The target was a recombinase family protein from Bacteroidota.

Target sequence: MKIGYARVSTQDQNLELQIEALMKFGCEEIFKEKKSAVKERPELEKMLMHLRSGDVVVVWKLDRLGRSLKHLIDLVTGFREKNVEFVSLNDSIDTTTIQGRLSF

Starting minibinder sequence: MSLSEEERRLIREMRRLMEKIEELMREAKELGMSPWFVIRLEIMYKYAENKIEEAEADEEFEMSLEELVEEEKEVIREYKEKIERAAQ

All structures and binding outcomes below were computed, and none was measured in an assay.

## Candidate 1

The binder received S to N at position 34 and Y to V at position 47. S34 had grazed target R80, while Y47 had rested against target D63, S68, L69 and L72. Predicted affinity declined from the running best. N34 remained peripheral, and V47 reached only target L62 and L69, suggesting that valine was too small for this site.

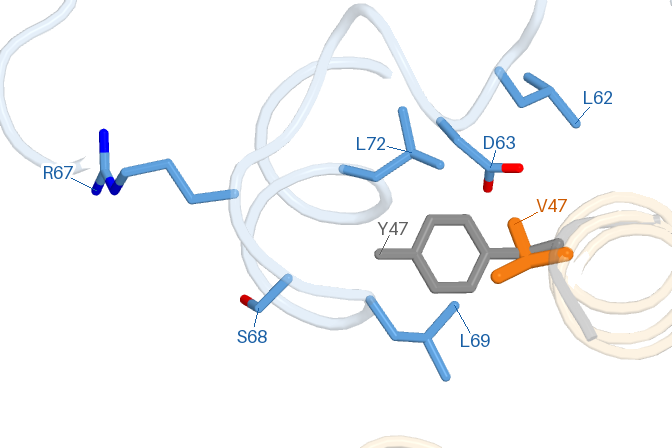
Y to V at position 47 near target D63, S68, L69 and L72, with the old side chain gray, the new one orange and target residues blue. Here and below, any dashes link polar atoms that lie close in one sampled model; the text follows the consensus of the predictions, so the two can differ.

## Candidate 2

The substitutions were W to D at position 36 and I to Y at position 43. W36 had contacted target R80, T95 and I98, and I43 had sat among target L62, L72, I73, V76 and I93. Compared with the running best, the pair was predicted to reduce affinity greatly. D36 formed a salt bridge with target R80 but lost its other partners, and Y43 lost target L72 and I73. The new charge pair probably could not offset the lost nonpolar contact.

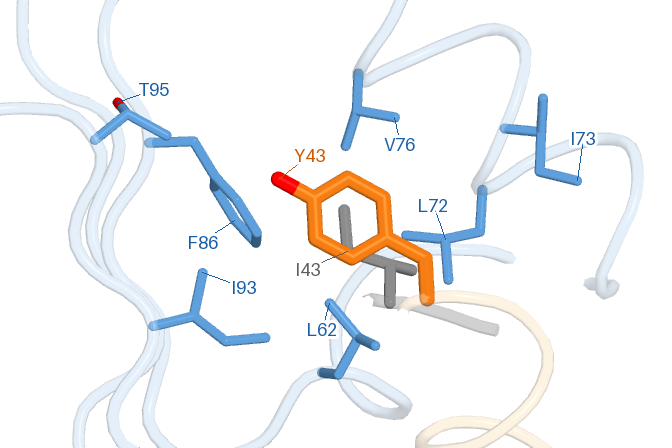
I to Y at position 43 among target L62, L72, I73, V76 and I93.

## Candidate 3

This candidate combined S to I at position 34, at the margin near target R80, with E to R at position 72, which had touched target L69. The substitutions severely weakened predicted affinity. No reliable binding arrangement emerged, so contacts could not explain the result.

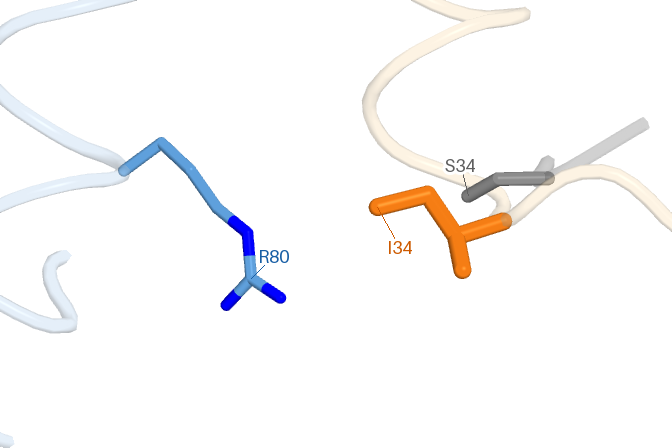
S to I at position 34 beside target R80.

## Candidate 4

I to V at position 43, within the target's hydrophobic patch, accompanied Y to V at position 47, where the ring had spanned target D63, S68, L69 and L72. The prediction was strongly unfavorable. V43 lost target V76 and I93, and V47 again reached only target L62 and L69. The drop exceeded that of candidate 1, consistent with an added cost from shortening residue 43.

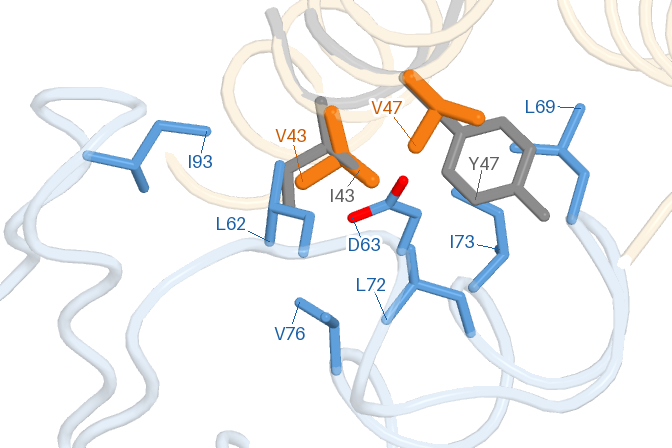
I to V at position 43 and Y to V at position 47 against target L62, L69, L72, I73 and V76.

## Candidate 5

The binder received I to S at position 39 and E to Q at position 62. I39 had lain against target I93, T95 and I98, and E62 had formed salt bridges with target R7 and R41. Modelled affinity fell below that of the running best. Neither new residue held a stable contact, so lost hydrophobic surface, lost charge or both may have been responsible.

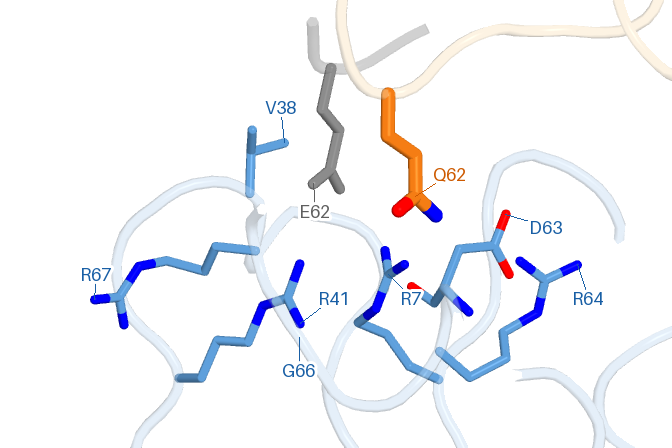
E to Q at position 62 near target R7, R41 and R67.

## Candidate 6

E to Q at position 62, the partner of target R7 and R41, was paired with E to Y at position 71. E71 had hydrogen-bonded to target S68 and the backbone of L69 and K70. Relative to the running best, a large reduction in affinity was predicted. The binder shifted, Q62 met target R67, and Y71 touched only target L69. Carboxylates readily accept hydrogen bonds from backbone amides at the start of a helix, a role tyrosine probably could not fill.

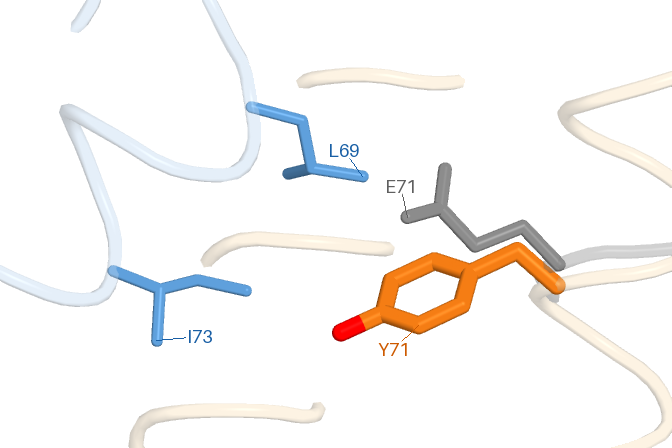
E to Y at position 71 near target L69 and I73, with the old binder overlaid on the new pose.

## Candidate 7

The substitutions were E to D at position 62, which had paired with target R7 and R41, and E to K at position 72, which had contacted target L69. They markedly weakened expected affinity. D62 had no lasting partner, and K72 only brushed target L69. Together with candidate 3, this suggested that positive charge at position 72 was poorly tolerated, perhaps because target K70 lay nearby.

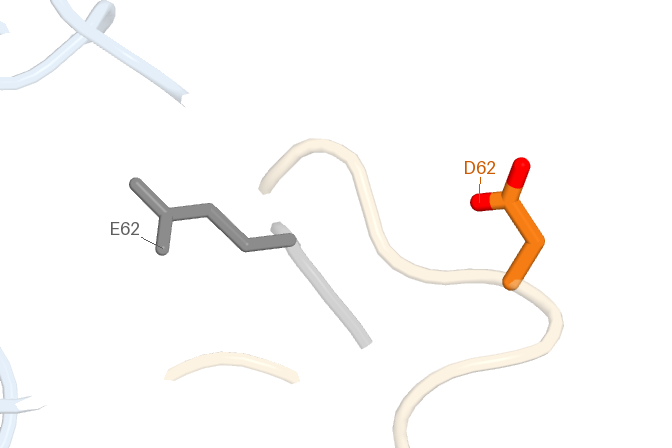
E to D at position 62, with the old binder overlaid on the new pose and no target residue near enough to draw.

## Candidate 8

This candidate carried I to V at position 39 and I to D at position 43. I39 had covered target I93, T95 and I98, and I43 had contacted target L62, L72, I73, V76 and I93. The computed effect was highly unfavorable. The complex could not be modelled with confidence. The cost of burying a charge among nonpolar residues was a plausible cause, although the valine may have contributed.

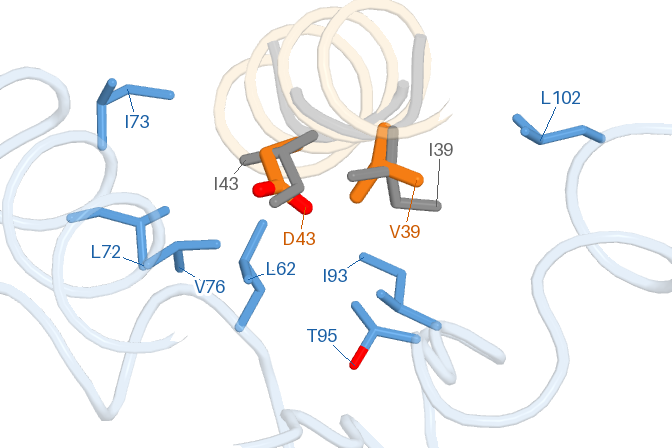
I to D at position 43 and I to V at position 39 near target L62, L72, I73, V76, I93 and T95.

## Candidate 9

I to V at position 39, facing target I93, T95 and I98, came with E to M at position 71, the hydrogen-bond partner of target S68, L69 and K70. Predicted affinity declined steeply from the running best. The binder moved, leaving V39 against target V76 and T95, and M71 against target L69 alone. As in candidate 6, the shift coincided with losing the carboxylate at position 71, which suggested an anchoring role.

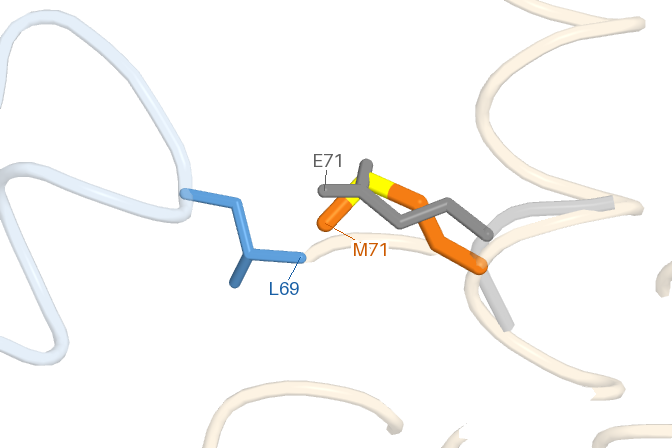
E to M at position 71 beside target L69, with the old binder overlaid on the new pose.

## Candidate 10

The binder received N to R at position 50 and E to W at position 72. N50 had touched target K61 and hydrogen-bonded to target D91, while E72 had contacted target L69. The pair was predicted to roughly preserve affinity and was not retained. R50 formed a salt bridge with target D91 and a hydrogen bond to the target N90 backbone, and W72 still met target L69. Salt bridges from binder K51 and E74 disappeared, possibly cancelling any gain.

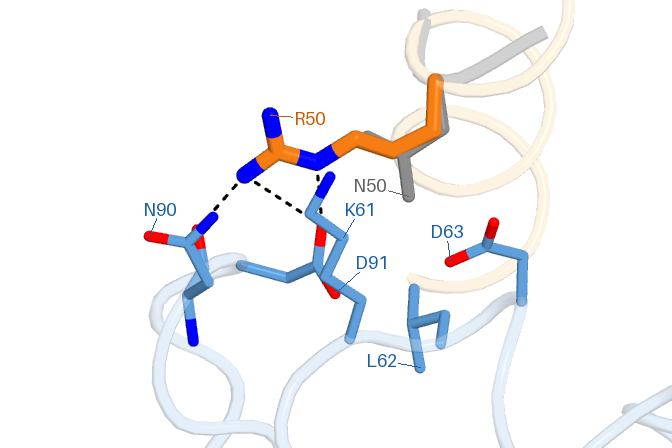
N to R at position 50 near target K61, N90 and D91.

## Candidate 11

The substitutions were M to A at position 44, which had leaned on target L69, and E to K at position 62, which had paired with target R7 and R41. They weakened modelled affinity. A44 still reached target L69, but K62 found no stable partner. Reversing the charge opposite arginines was a likely cost, though not separable from the smaller side chain at position 44.

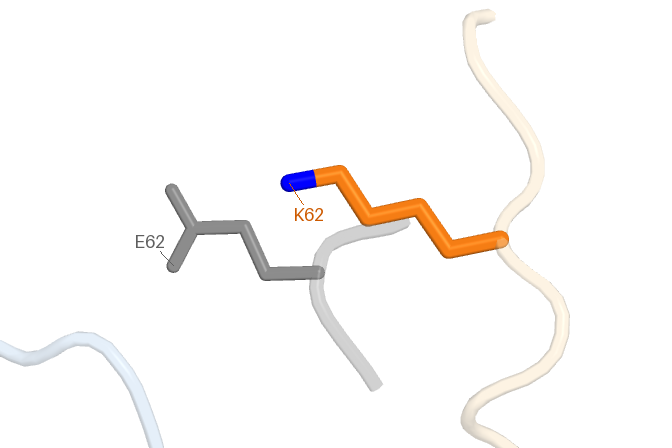
E to K at position 62, with the old binder overlaid on the new pose and no target residue within drawing range.

## Candidate 12

W to F at position 36 was combined with Y to W at position 47. W36 had contacted target R80, T95 and I98, and Y47 had contacted target D63, S68, L69 and L72. The prediction was favorable, and this candidate became the running best. F36 settled against target V76, T77 and R80, while W47 kept the tyrosine's partners and added target L62. The larger indole may have filled its site better, but either substitution could have supplied the gain.

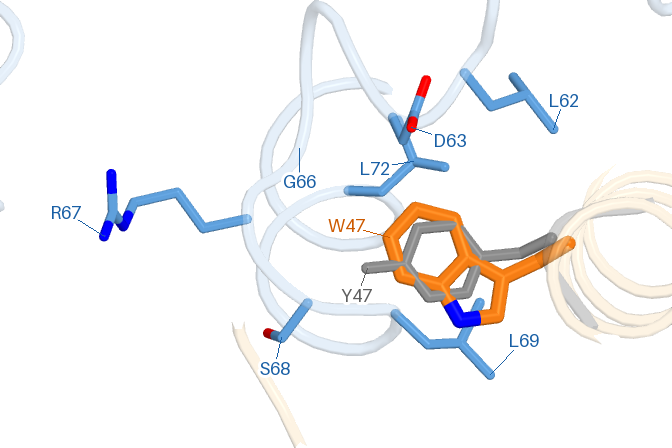
Y to W at position 47 among target L62, D63, S68, L69 and L72.

## Candidate 13

This candidate carried W to F at position 47 and E to F at position 62. W47 had spanned target L62, D63, S68, L69 and L72, and E62 now paired only with target R7. Computed affinity dropped far below the running best. F47 kept the same partners, whereas F62 lay against target R7 and V38 without a salt bridge. The lost charge, the smaller ring and the loss of binder F36 contacts with target V76 and T77 were all possible causes.

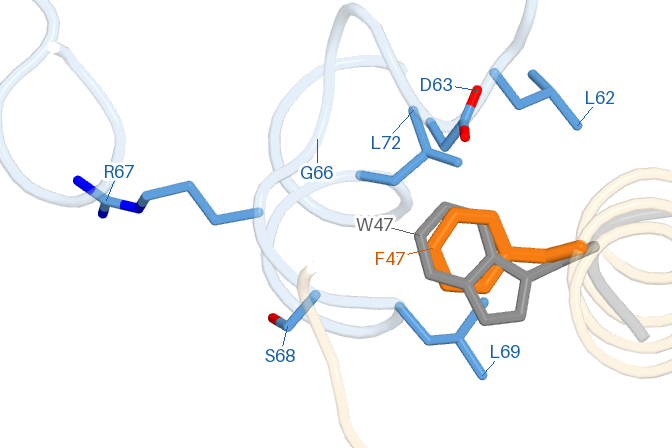
W to F at position 47 among target L62, D63, S68, L69 and L72.

## Candidate 14

The binder received E to W at position 60, whose backbone had hydrogen-bonded to target T10, and E to I at position 72, which now only skimmed target L69. Compared with the running best, the pair was predicted to reduce affinity. W60 touched target V38 but lost the hydrogen bond, and I72 remained marginal. Binder M63 also left target S68, suggesting that the loop had been disturbed.

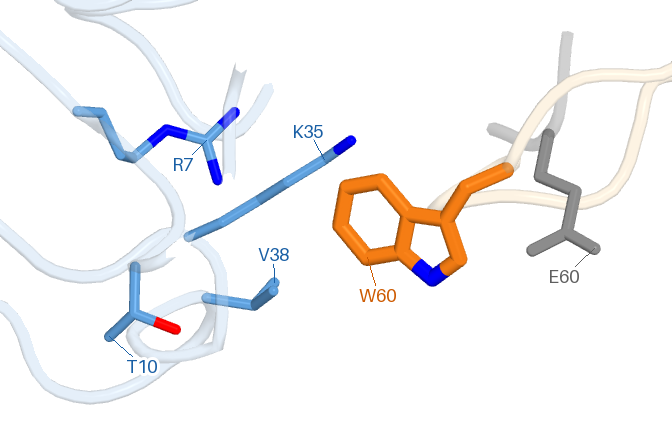
E to W at position 60 near target R7, T10, K35 and V38.

## Candidate 15

The substitutions were R to L at position 40 and E to D at position 71. R40 had made only glancing contact with target I73 and T77, and E71 had hydrogen-bonded to target S68 and the backbone of L69 and K70. They improved predicted affinity, and both were carried forward. L40 rested on target I73, and D71 kept the backbone hydrogen bonds, though not the bond to S68. Binder Y79 also reached target I73, and E78 replaced E74 in pairing with target K70. Leucine probably suited this nonpolar surface better than arginine, which had started near the like-charged target R80, but neither substitution was tested alone.

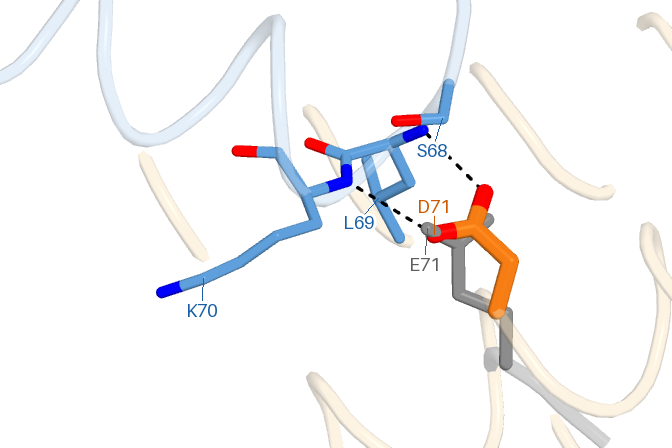
E to D at position 71 beside target S68, L69 and K70.

## Candidate 16

N to L at position 50, which had hydrogen-bonded to target D91, accompanied E to D at position 62, the partner of target R7. Essentially no effect on affinity was predicted, and the running best stood. L50 exchanged the hydrogen bond for contact with target D63, while D62 kept its salt bridge. Position 50 again appeared permissive, and aspartate's tolerance here pointed toward K72 as the larger liability in candidate 7.

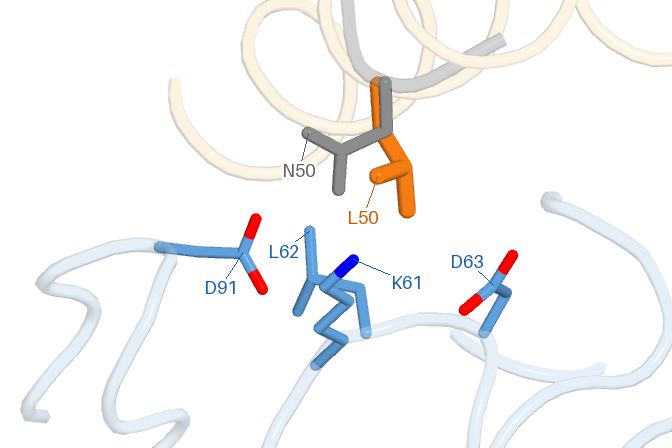
N to L at position 50 near target K61, L62, D63 and D91.

## Final design and target preferences

Candidate 15 was the best overall, with a confidently modelled interface and predicted affinity far above that of the start. It carried W to F at position 36, R to L at position 40, Y to W at position 47 and E to D at position 71.

Final sequence: MSLSEEERRLIREMRRLMEKIEELMREAKELGMSPFFVILLEIMYKWAENKIEEAEADEEFEMSLEELVEDEKEVIREYKEKIERAAQ

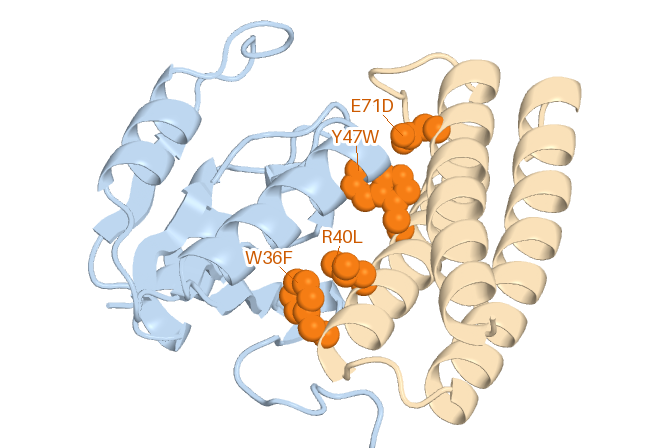
The final complex, with the target pale blue, the binder pale orange and side chains differing from the start as orange spheres.

Because substitutions came in pairs, preferences at single positions were inferred. The predictions favored a nonpolar face on the binder's second helix: phenylalanine at 36 against target V76, T77 and R80, isoleucine at 39 against target T95, and leucine at 40 against target I73. At its center they favored isoleucine at 43 among target L62, L72, I73, V76 and I93, and a large aromatic at 47, with tryptophan in the best design.

Around this core, the predictions favored acidic binder residues at 71, facing the backbone of target L69 and K70, and at 62, opposite target R7. Binder position 50 tolerated varied chemistry. They disfavored smaller side chains at binder positions 39, 43 and 47, tyrosine at 43, aspartate at 36 or 43, tryptophan at 60, loss of the carboxylate at 62 or 71, and positive charge at 72.